# Side-chain substitutions in a nanobody designed against a DUF2281 domain-containing protein

An acidic surface made mostly of loops poses a mixed chemical problem. Its carboxylates are costly to strip of water, while the nonpolar side chains among them favor burial. The target here, a DUF2281 domain-containing protein from Actinomycetes, presents such a site, and the binder is a nanobody (VHH).

Target sequence, possibly a single domain of the protein: MTAQRQTWLVSLDLPIEAPTPAEAVAQFWDYLRELGPDELPAFVSPVEDELAMQAYVGGEQHDLDPEDDD

Starting nanobody sequence: EVQLVESGGGLVQPGGSLTLSCAASGSIYNLVYMAWYRQAPGKKRELVAGILLSGNINYMDSVKGRFTISRDNAKNSVYLQMNSLRAEDTAVYYCAALSIDLDGGIRRLDYWGQGTLVTVSS

Structure prediction before any mutation:
Amino acid sequence: MTAQRQTWLVSLDLPIEAPTPAEAVAQFWDYLRELGPDELPAFVSPVEDELAMQAYVGGEQHDLDPEDDD
Amino acid sequence: EVQLVESGGGLVQPGGSLTLSCAASGSIYNLVYMAWYRQAPGKKRELVAGILLSGNINYMDSVKGRFTISRDNAKNSVYLQMNSLRAEDTAVYYCAALSIDLDGGIRRLDYWGQGTLVTVSS
């Protein structure tokens, strides 16, 4: 049994308030270093199908459900 | 705090079209993902479509090609254009958002609207 490898687009959107784009980018890297995968949501889609995006936080798939608690 | 207010629901015939809108208010530029869910009576709530700040999108399979999600970040609003509607699309549609709070104590918060009813009936 051989697992096939595929290419995924992994992205991270951080809304950062800063006076300039350069400062926003600097803050982006600071947040990545400080927060890491347990805090930041990663969004994942197949590179050939951007419309199949999923969200992951702490290594687990996240969805929105009004009856779920942490 | 964020409040999400849906609008645009109503009664429509099969094959018809309807546009849902959701406006977010409050501390809102932290909403990294906004989405539409729906729930028909006696069924599980299901993701219909979602969109990131960057514009990346996901759809459930049964609505691809018929529904279009879009987002206006300046107005903090998300829209769902529903075309070629079917009876199976009848449900309460909910707007939802995922935020990231980067201030001091990092938290993720989930927000939900109260829902808007869409009825597809001949």
């Amino acid at each position: 049994m051989t697992a096939q490898r595929q290419t995924w687009l992994v992205s991270l959107d951080l809304p950062i308030e800063a006076p300039t784009p350069a400062e926003a980018v600097a803050q982006f890297w600071d947040y990545l270093r400080e927060l890491g995968p347990d805090e930041l949501p990663a969004f994942v889609s197949p590179v050939e199908d951007e419309l199949a995006m999923q969200a992951y936080v702490g290594g687990e798939q996240h969805d929105l459900d009004p009856e779920d608690d942490d | 705090e964020v409040q999400l207010v849906e609008s645009g629901g109503g009664l429509v015939q099969p094959g018809g079209s309807l546009t849902l809108s959701c406006a977010a208010s409050g501390s809102i530029y932290n909403l990294v993902y906004m989405a539409w869910y729906r729930q028909a009576p006696g069924k599980k709530r299901e993701l219909v479509a979602g969109i990131l700040l960057s514009g990346n999108i996901n759809y459930m399979d049964s609505v691809k090609g018929r529904f279009t999600i879009s987002r206006d970040n300046a107005k903090n609003s998300v829209y769902l254009q529903m075309n070629s509607l079917r009876a199976e699309d009848t449900a309460v549609y909910y707007c939802a958002a995922l935020s990231i709070d980067l201030d001091g104590g990092i938290r993720r918060l989930d927000y939900w609207g109260q829902g808007t009813l869409v009825t597809v009936s001949s």

All structures and binding effects described here are computed, and none comes from an experiment. Numbering is sequential along each chain and follows no antibody scheme. Substitutions are always in the nanobody, and each variant is built on and compared with the current lead, the best design up to that point.

## 1. L52->K and I106->N

With L52->K in CDR2 and I106->N in CDR3, the variant outperforms the starting design in silico. The starting nanobody cannot be placed reliably on the target, so there are no earlier contacts to compare. K52 now forms a salt bridge with target D13, hydrogen-bonds to target S11 and lies against target F43 and M53. Lysine plausibly suits this spot because its charged tip sits on a hydrocarbon stem. N106 rests on target Y31 and L35. Neither substitution can be credited alone, and both pass into the current lead.

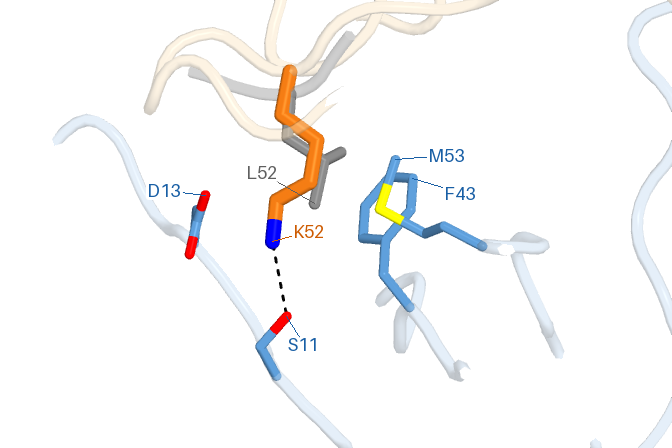
L52->K is shown with the old side chain in gray, the new one in orange, and target S11, D13, F43 and M53 in blue. Dashes in these pictures mark polar contacts in a single prediction; some don't hold up in repeat predictions, and the text doesn't count them.

## 2. S54->G

Computed binding goes up with S54->G in CDR2. Serine hydrogen-bonds to target D13, and glycine engages the same residue through its backbone. Glycine permits conformations that other residues disfavor, which may let the loop present a backbone amide to the carboxylate with little strain. G54 joins the current lead.

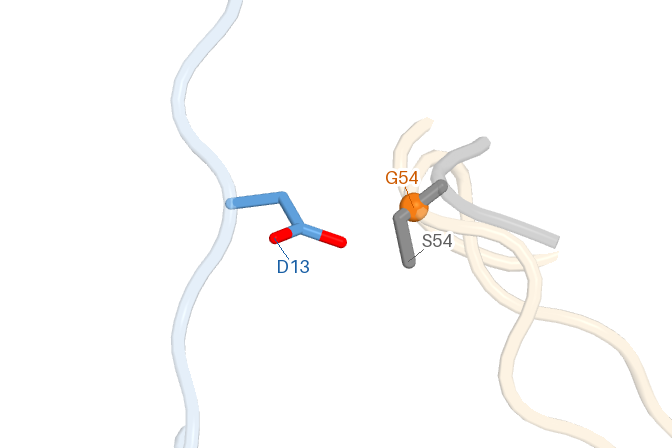
S54->G is shown beside target D13.

## 3. R108->Q

The CDR3 substitution R108->Q is predicted to diminish binding. Like arginine, glutamine touches target V57 and hydrogen-bonds to target H62. Elsewhere, nanobody L102 gains contact with target L14, while nanobody N106 loses a hydrogen bond to target E34. These small shifts do not clearly explain the decline. The current lead is unchanged.

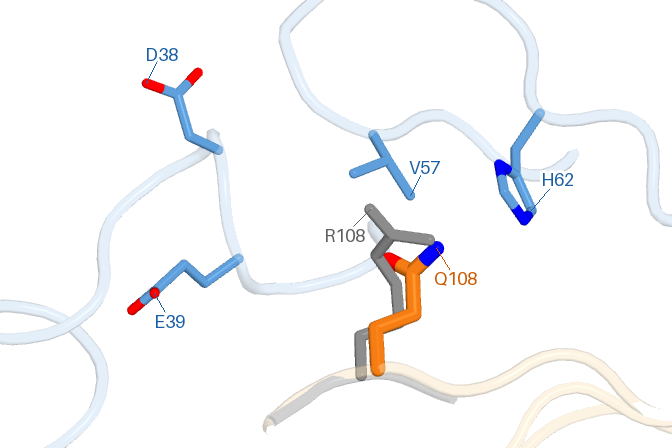
R108->Q appears with target D38, E39, V57 and H62.

## 4. L102->E

The modelled interface deteriorates sharply with L102->E in CDR3. Leucine sits against the rings of target P15 and Y31, whereas the glutamate variant has no dependable bound arrangement. A likely reason is that a carboxylate is poorly suited to a nonpolar patch, especially on an already acidic protein. L102 stays.

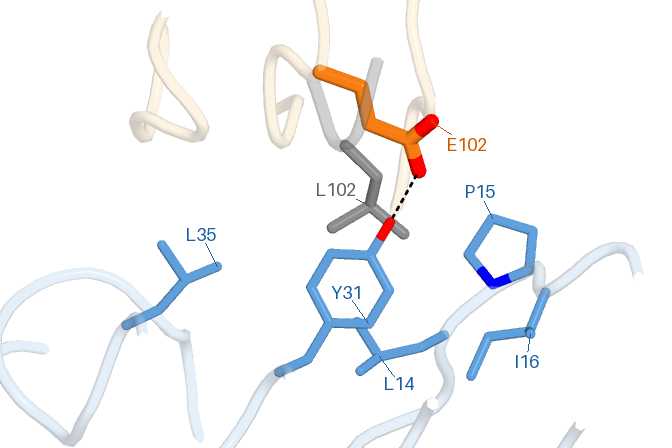
L102->E is drawn with target L14, P15, I16, Y31 and L35.

## 5. I100->V

The variant carrying I100->V in CDR3 underperforms in silico. Valine is one carbon smaller but still meets target P41. The losses lie elsewhere: nanobody R45 leaves target D65 and E67, and nanobody K52 drops its hydrogen bond to target S11. The smaller side chain may alter how the nanobody sits, although the local contact does not show why. Isoleucine is retained.

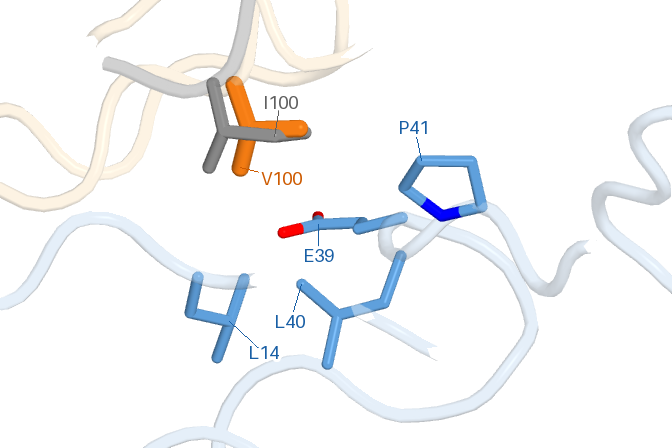
I100->V is shown near target L14, E39, L40 and P41.

## 6. Y59->W

With Y59->W in CDR2, computed binding goes down steeply. Either aromatic residue lies against target L51 and forms a backbone-to-backbone hydrogen bond with it. However, the salt bridge from nanobody K64 to target D49 disappears, as does the contact of nanobody R45 with target E67. The larger ring may shift the framework, and a new hydrogen bond from nanobody N58 to the backbone of target M53 apparently fails to compensate. Y59 is kept.

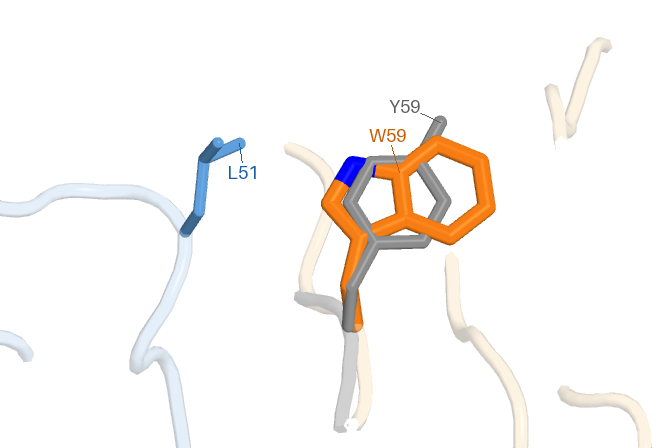
Y59->W appears next to target L51.

## 7. V32->Y

V32->Y in CDR1 is predicted to diminish binding greatly. Valine contacts target P15, and with tyrosine no credible complex emerges. A phenol ring may be too large for the space that valine fills, though there is no reliable structure to confirm this. The substitution is discarded.

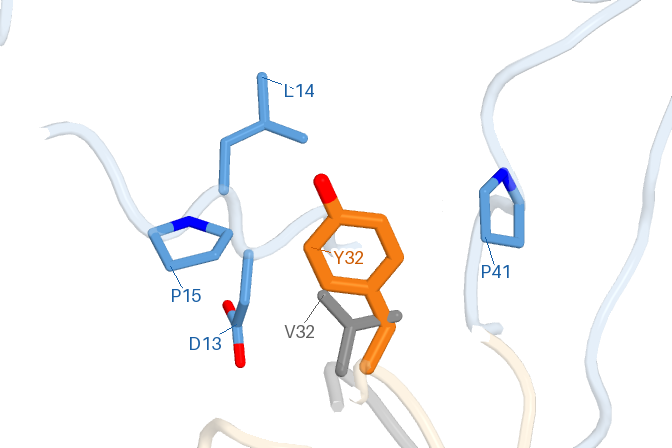
V32->Y is drawn alongside target D13, L14, P15 and P41.

## 8. K52->H

The K52->H variant, altered in CDR2, underperforms by a wide margin in silico. Lysine engages target S11, D13, F43 and M53, while histidine leaves the nanobody's placement uncertain. Being shorter and mostly uncharged at neutral pH, histidine probably cannot reproduce the salt bridge to target D13. The current lead keeps K52.

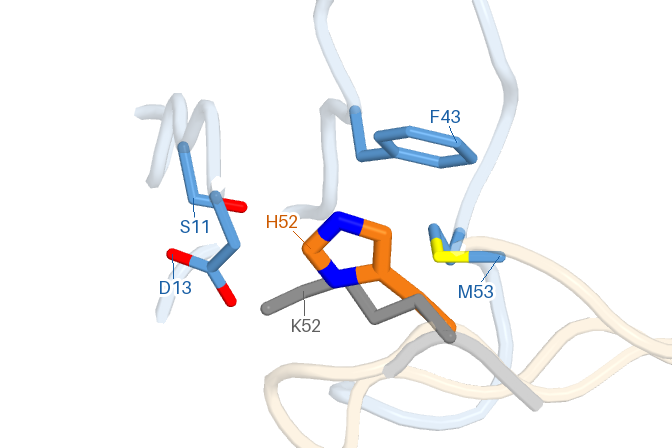
K52->H is shown with target S11, D13, F43 and M53.

## 9. N30->F

Computed binding goes down when CDR1 carries N30->F. Phenylalanine meets target P15 just as asparagine does, so the added nonpolar surface finds no new partner. Nanobody L102 gains target L14, but nanobody R45 parts from target E67, and nanobody N106 no longer hydrogen-bonds to target E34. The cost may therefore be indirect. N30 remains.

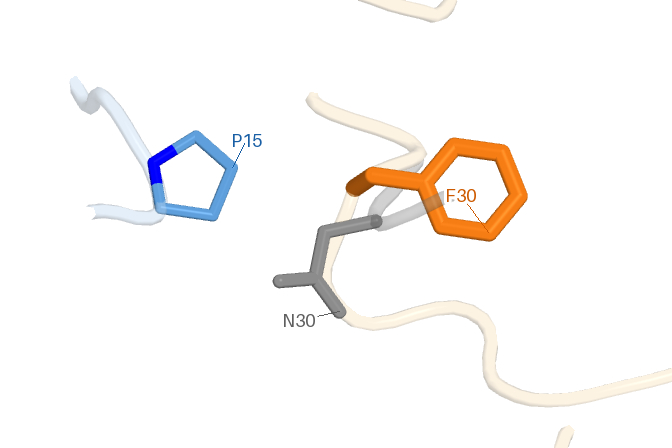
N30->F appears beside target P15.

## 10. L102->Y

L102->Y in CDR3 makes the modelled interface deteriorate severely. Tyrosine preserves leucine's contacts with target P15 and Y31, adds target L14 and hydrogen-bonds to the backbone of target P15. Nanobody N58 also bonds to the backbone of target M53. Against these gains, nanobody N106 loses target E34 and L35, and nanobody R45 loses target E67. The ring may fit only by displacing nearby CDR3 residues, so richer local contacts can mislead. The variant is set aside.

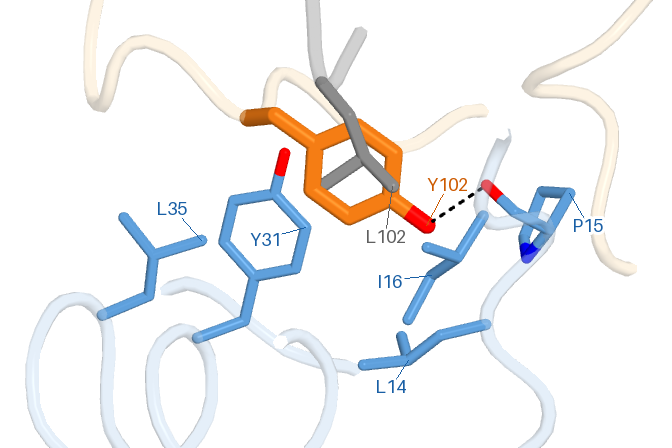
L102->Y is shown among target L14, P15, I16, Y31 and L35.

## 11. N30->F and I100->Y

Together, N30->F in CDR1 and I100->Y in CDR3 are predicted to diminish binding. Where N30 rests on target P15, F30 only grazes target P15 and E17. Y100 keeps isoleucine's contact with target P41, extends to target L14, L35, E39 and L40, and hydrogen-bonds to the backbone of that glutamate.

Nanobody N58 and L102 gain target A52 and I16, respectively. Meanwhile, nanobody K52 and N106 lose their hydrogen bonds to target S11 and E34, and nanobody N56 leaves target M53. Since N30->F is unfavorable alone, the tyrosine's own effect is unresolved. Neither substitution is carried forward.

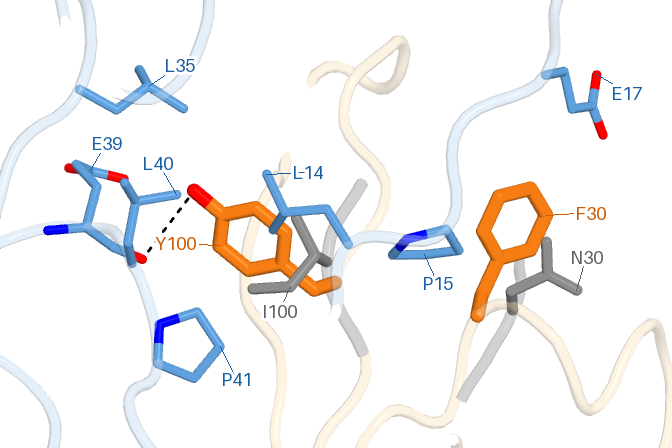
N30->F and I100->Y are drawn with target L14, P15, E17, L35, E39, L40 and P41.

## 12. N58->M

With N58->M in CDR2, the nanobody underperforms in silico. Asparagine lies against target M53, and methionine covers target A52 as well. Nanobody N56, however, loses its own contact with target M53, suggesting that the longer side chain gains ground at a neighbor's expense. N58 is retained.

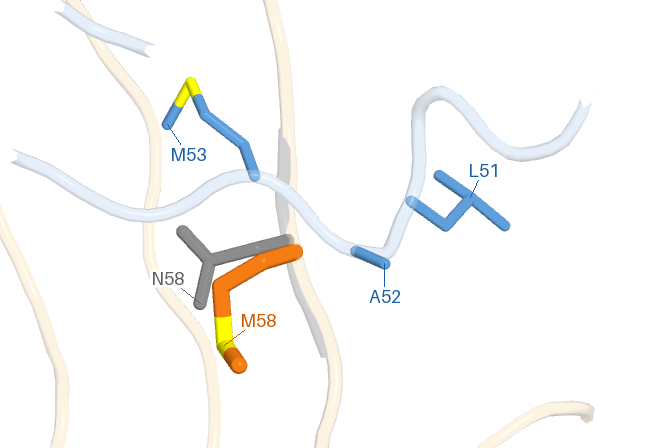
N58->M appears with target L51, A52 and M53.

## 13. N58->W

Computed binding goes far down with N58->W at the same CDR2 position. Tryptophan also spans target A52 and M53, and nanobody N56 again loses the latter. This time, the hydrogen bond from nanobody K52 to target S11 breaks too. The penalty grows from methionine to tryptophan, consistent with limited room here. The current lead stands.

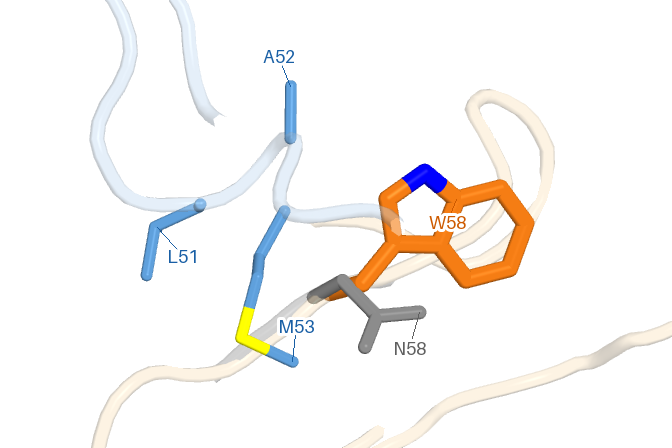
N58->W is shown against target L51, A52 and M53.

## 14. D110->A

The modelled interface deteriorates markedly with D110->A in CDR3. Aspartate hydrogen-bonds to target H62 and contacts target L64, whereas alanine merely brushes that leucine. In the nanobody framework, Y37 loses its hydrogen bond to target D63, and R45 no longer lies against target D65 and E67.

Nanobody R107 gains a salt bridge to target E39, and nanobody W112 a hydrogen bond to the backbone of target L64, but these appear insufficient. Even against an acidic target, a carboxylate with a specific partner seems worth having. D110 stays.

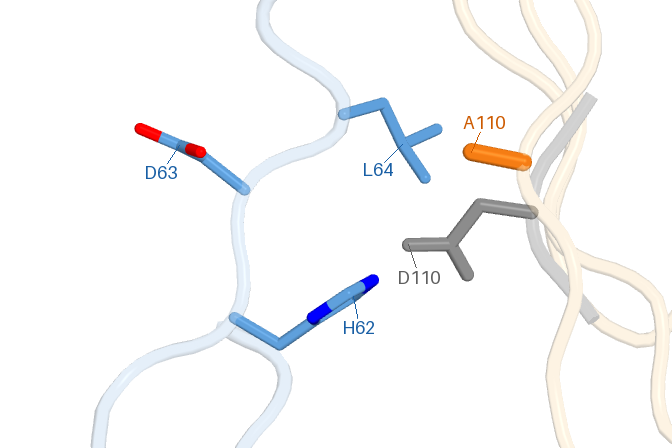
D110->A is drawn near target H62, D63 and L64.

## 15. L98->T

L98->T in CDR3 is predicted to diminish binding substantially. Leucine spans target P41 and L64, and threonine exchanges this packing for a hydrogen bond to target H62. The backbones of nanobody I57 and L102 also gain hydrogen bonds, to the backbone of target M53 and to target Y31, respectively. The result suggests that nonpolar burial here is worth more than the added polar interactions. L98 is kept.

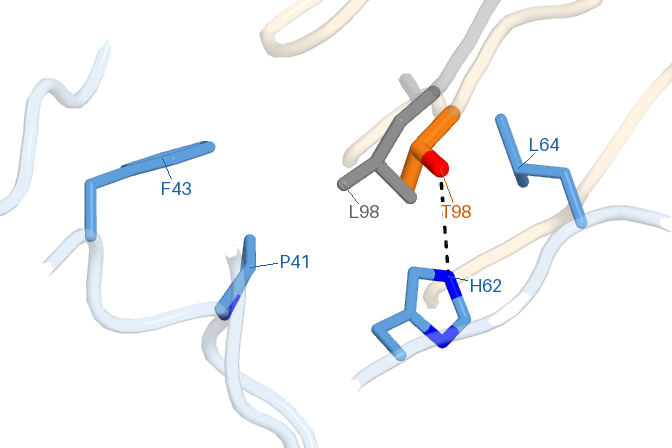
L98->T appears with target P41, F43, H62 and L64.

## 16. N30->D

The variant with N30->D in CDR1 underperforms heavily in silico. Aspartate retains only a marginal version of asparagine's contact with target P15, and nanobody K52 loses its hydrogen bond to target S11. Because the side chains are similar in size, charge is the likelier cause, perhaps through repulsion from target D13 and E17. The substitution is dropped.

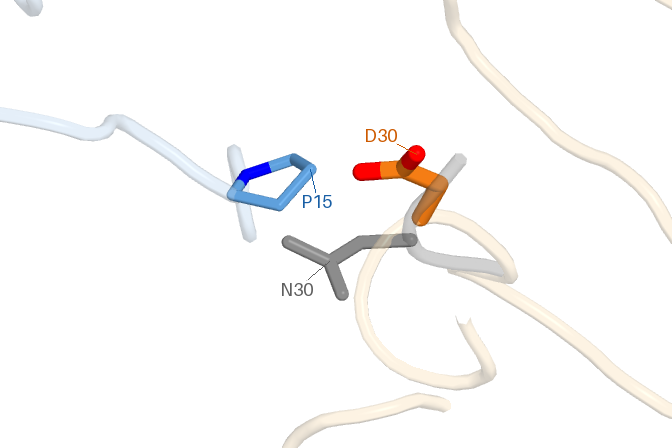
N30->D is shown next to target P15.

## 17. Y33->F and L53->K

When Y33->F in CDR1 is combined with L53->K in CDR2, computed binding goes down drastically. In the current lead, Y33 nestles against target F43, M53 and L64, and L53 contacts target P15. The variant yields no trustworthy binding geometry. Removing the tyrosine hydroxyl or placing a charge against proline could be responsible, but their effects cannot be separated. Neither is adopted.

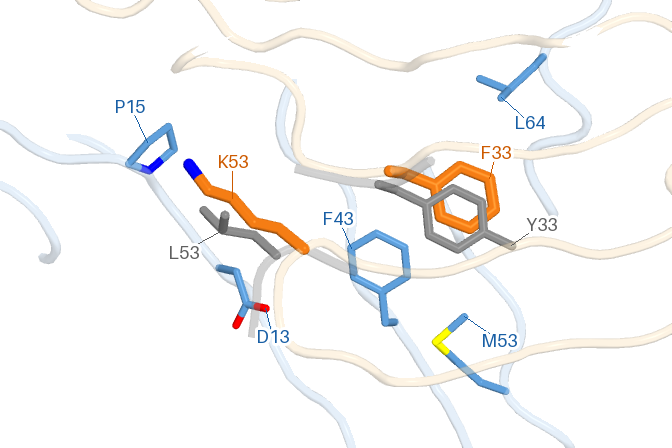
Y33->F and L53->K are drawn with target D13, P15, F43, M53 and L64.

## 18. R108->L

The modelled interface improves with R108->L in CDR3. Leucine gives up arginine's hydrogen bond to target H62, keeps target V57 and adds packing against target E39 and P41. Nanobody I100 moves from target P41 to target P15, and nanobody N106 loses its hydrogen bond to target E34, which thus appears dispensable. Glutamine also removes the positive charge yet is unfavorable, so the benefit probably comes from nonpolar packing. L108 enters the current lead.

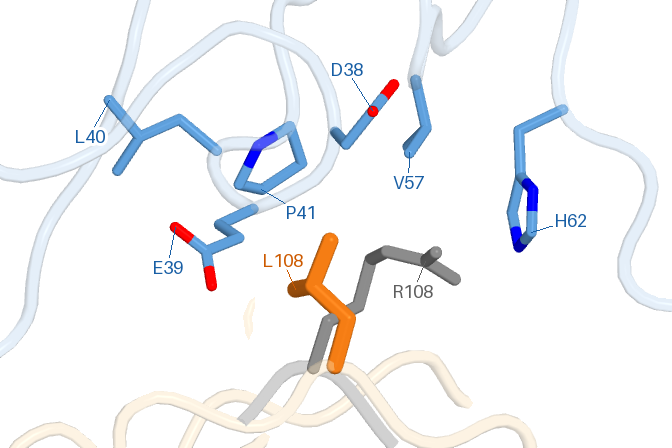
R108->L appears with target D38, E39, L40, P41, V57 and H62.

## The resulting design

The best design overall carries L52->K, S54->G, I106->N and R108->L. It far outperforms the starting nanobody in silico, although confidence in its predicted interface is only moderate.

Final nanobody sequence: EVQLVESGGGLVQPGGSLTLSCAASGSIYNLVYMAWYRQAPGKKRELVAGIKLGGNINYMDSVKGRFTISRDNAKNSVYLQMNSLRAEDTAVYYCAALSIDLDGGNRLLDYWGQGTLVTVSS

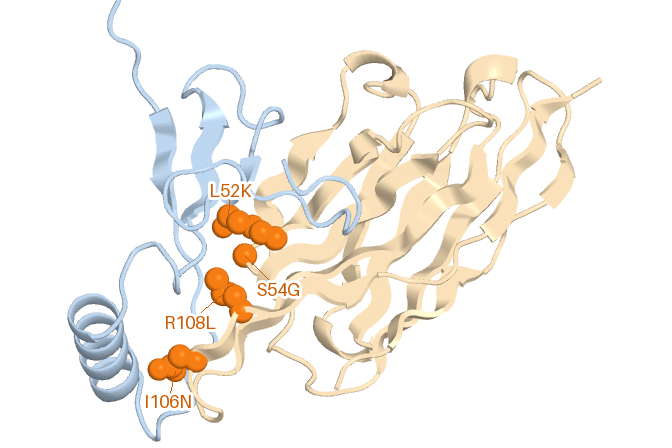
The whole final complex is shown with the target in pale blue, the nanobody in pale orange and the side chains that differ from the start as orange spheres.

## What the target asks of a binder

Around target D13, the predictions favor a long, positively charged side chain at nanobody position 52 and a glycine at 54 that bonds through its backbone. Further along CDR2, compact N56 and N58 meet target M53, while Y59 pairs with the backbone of target L51. In CDR1, V32 contacts target P15, and the ring of Y33 covers target F43, M53 and L64.

In CDR3, they favor medium-sized aliphatic side chains at positions 98, 100, 102 and 108, which together cover target L14, P15, Y31, P41, V57 and L64. Polar groups complete the modelled interface where they have defined partners: nanobody D110 with target H62, and framework Y37, R45 and K64 with target D63, D65 and D49, respectively.

The predictions disfavor new negative charge at nanobody positions 30 and 102, added aromatic bulk at 30, 32, 58, 59 and 102, and shorter or smaller side chains at 52, 98, 100 and 110. Extra contacts at one position often come with losses elsewhere, so the favored side chain is one that fits its own patch while leaving the main packing and charge pairs in place.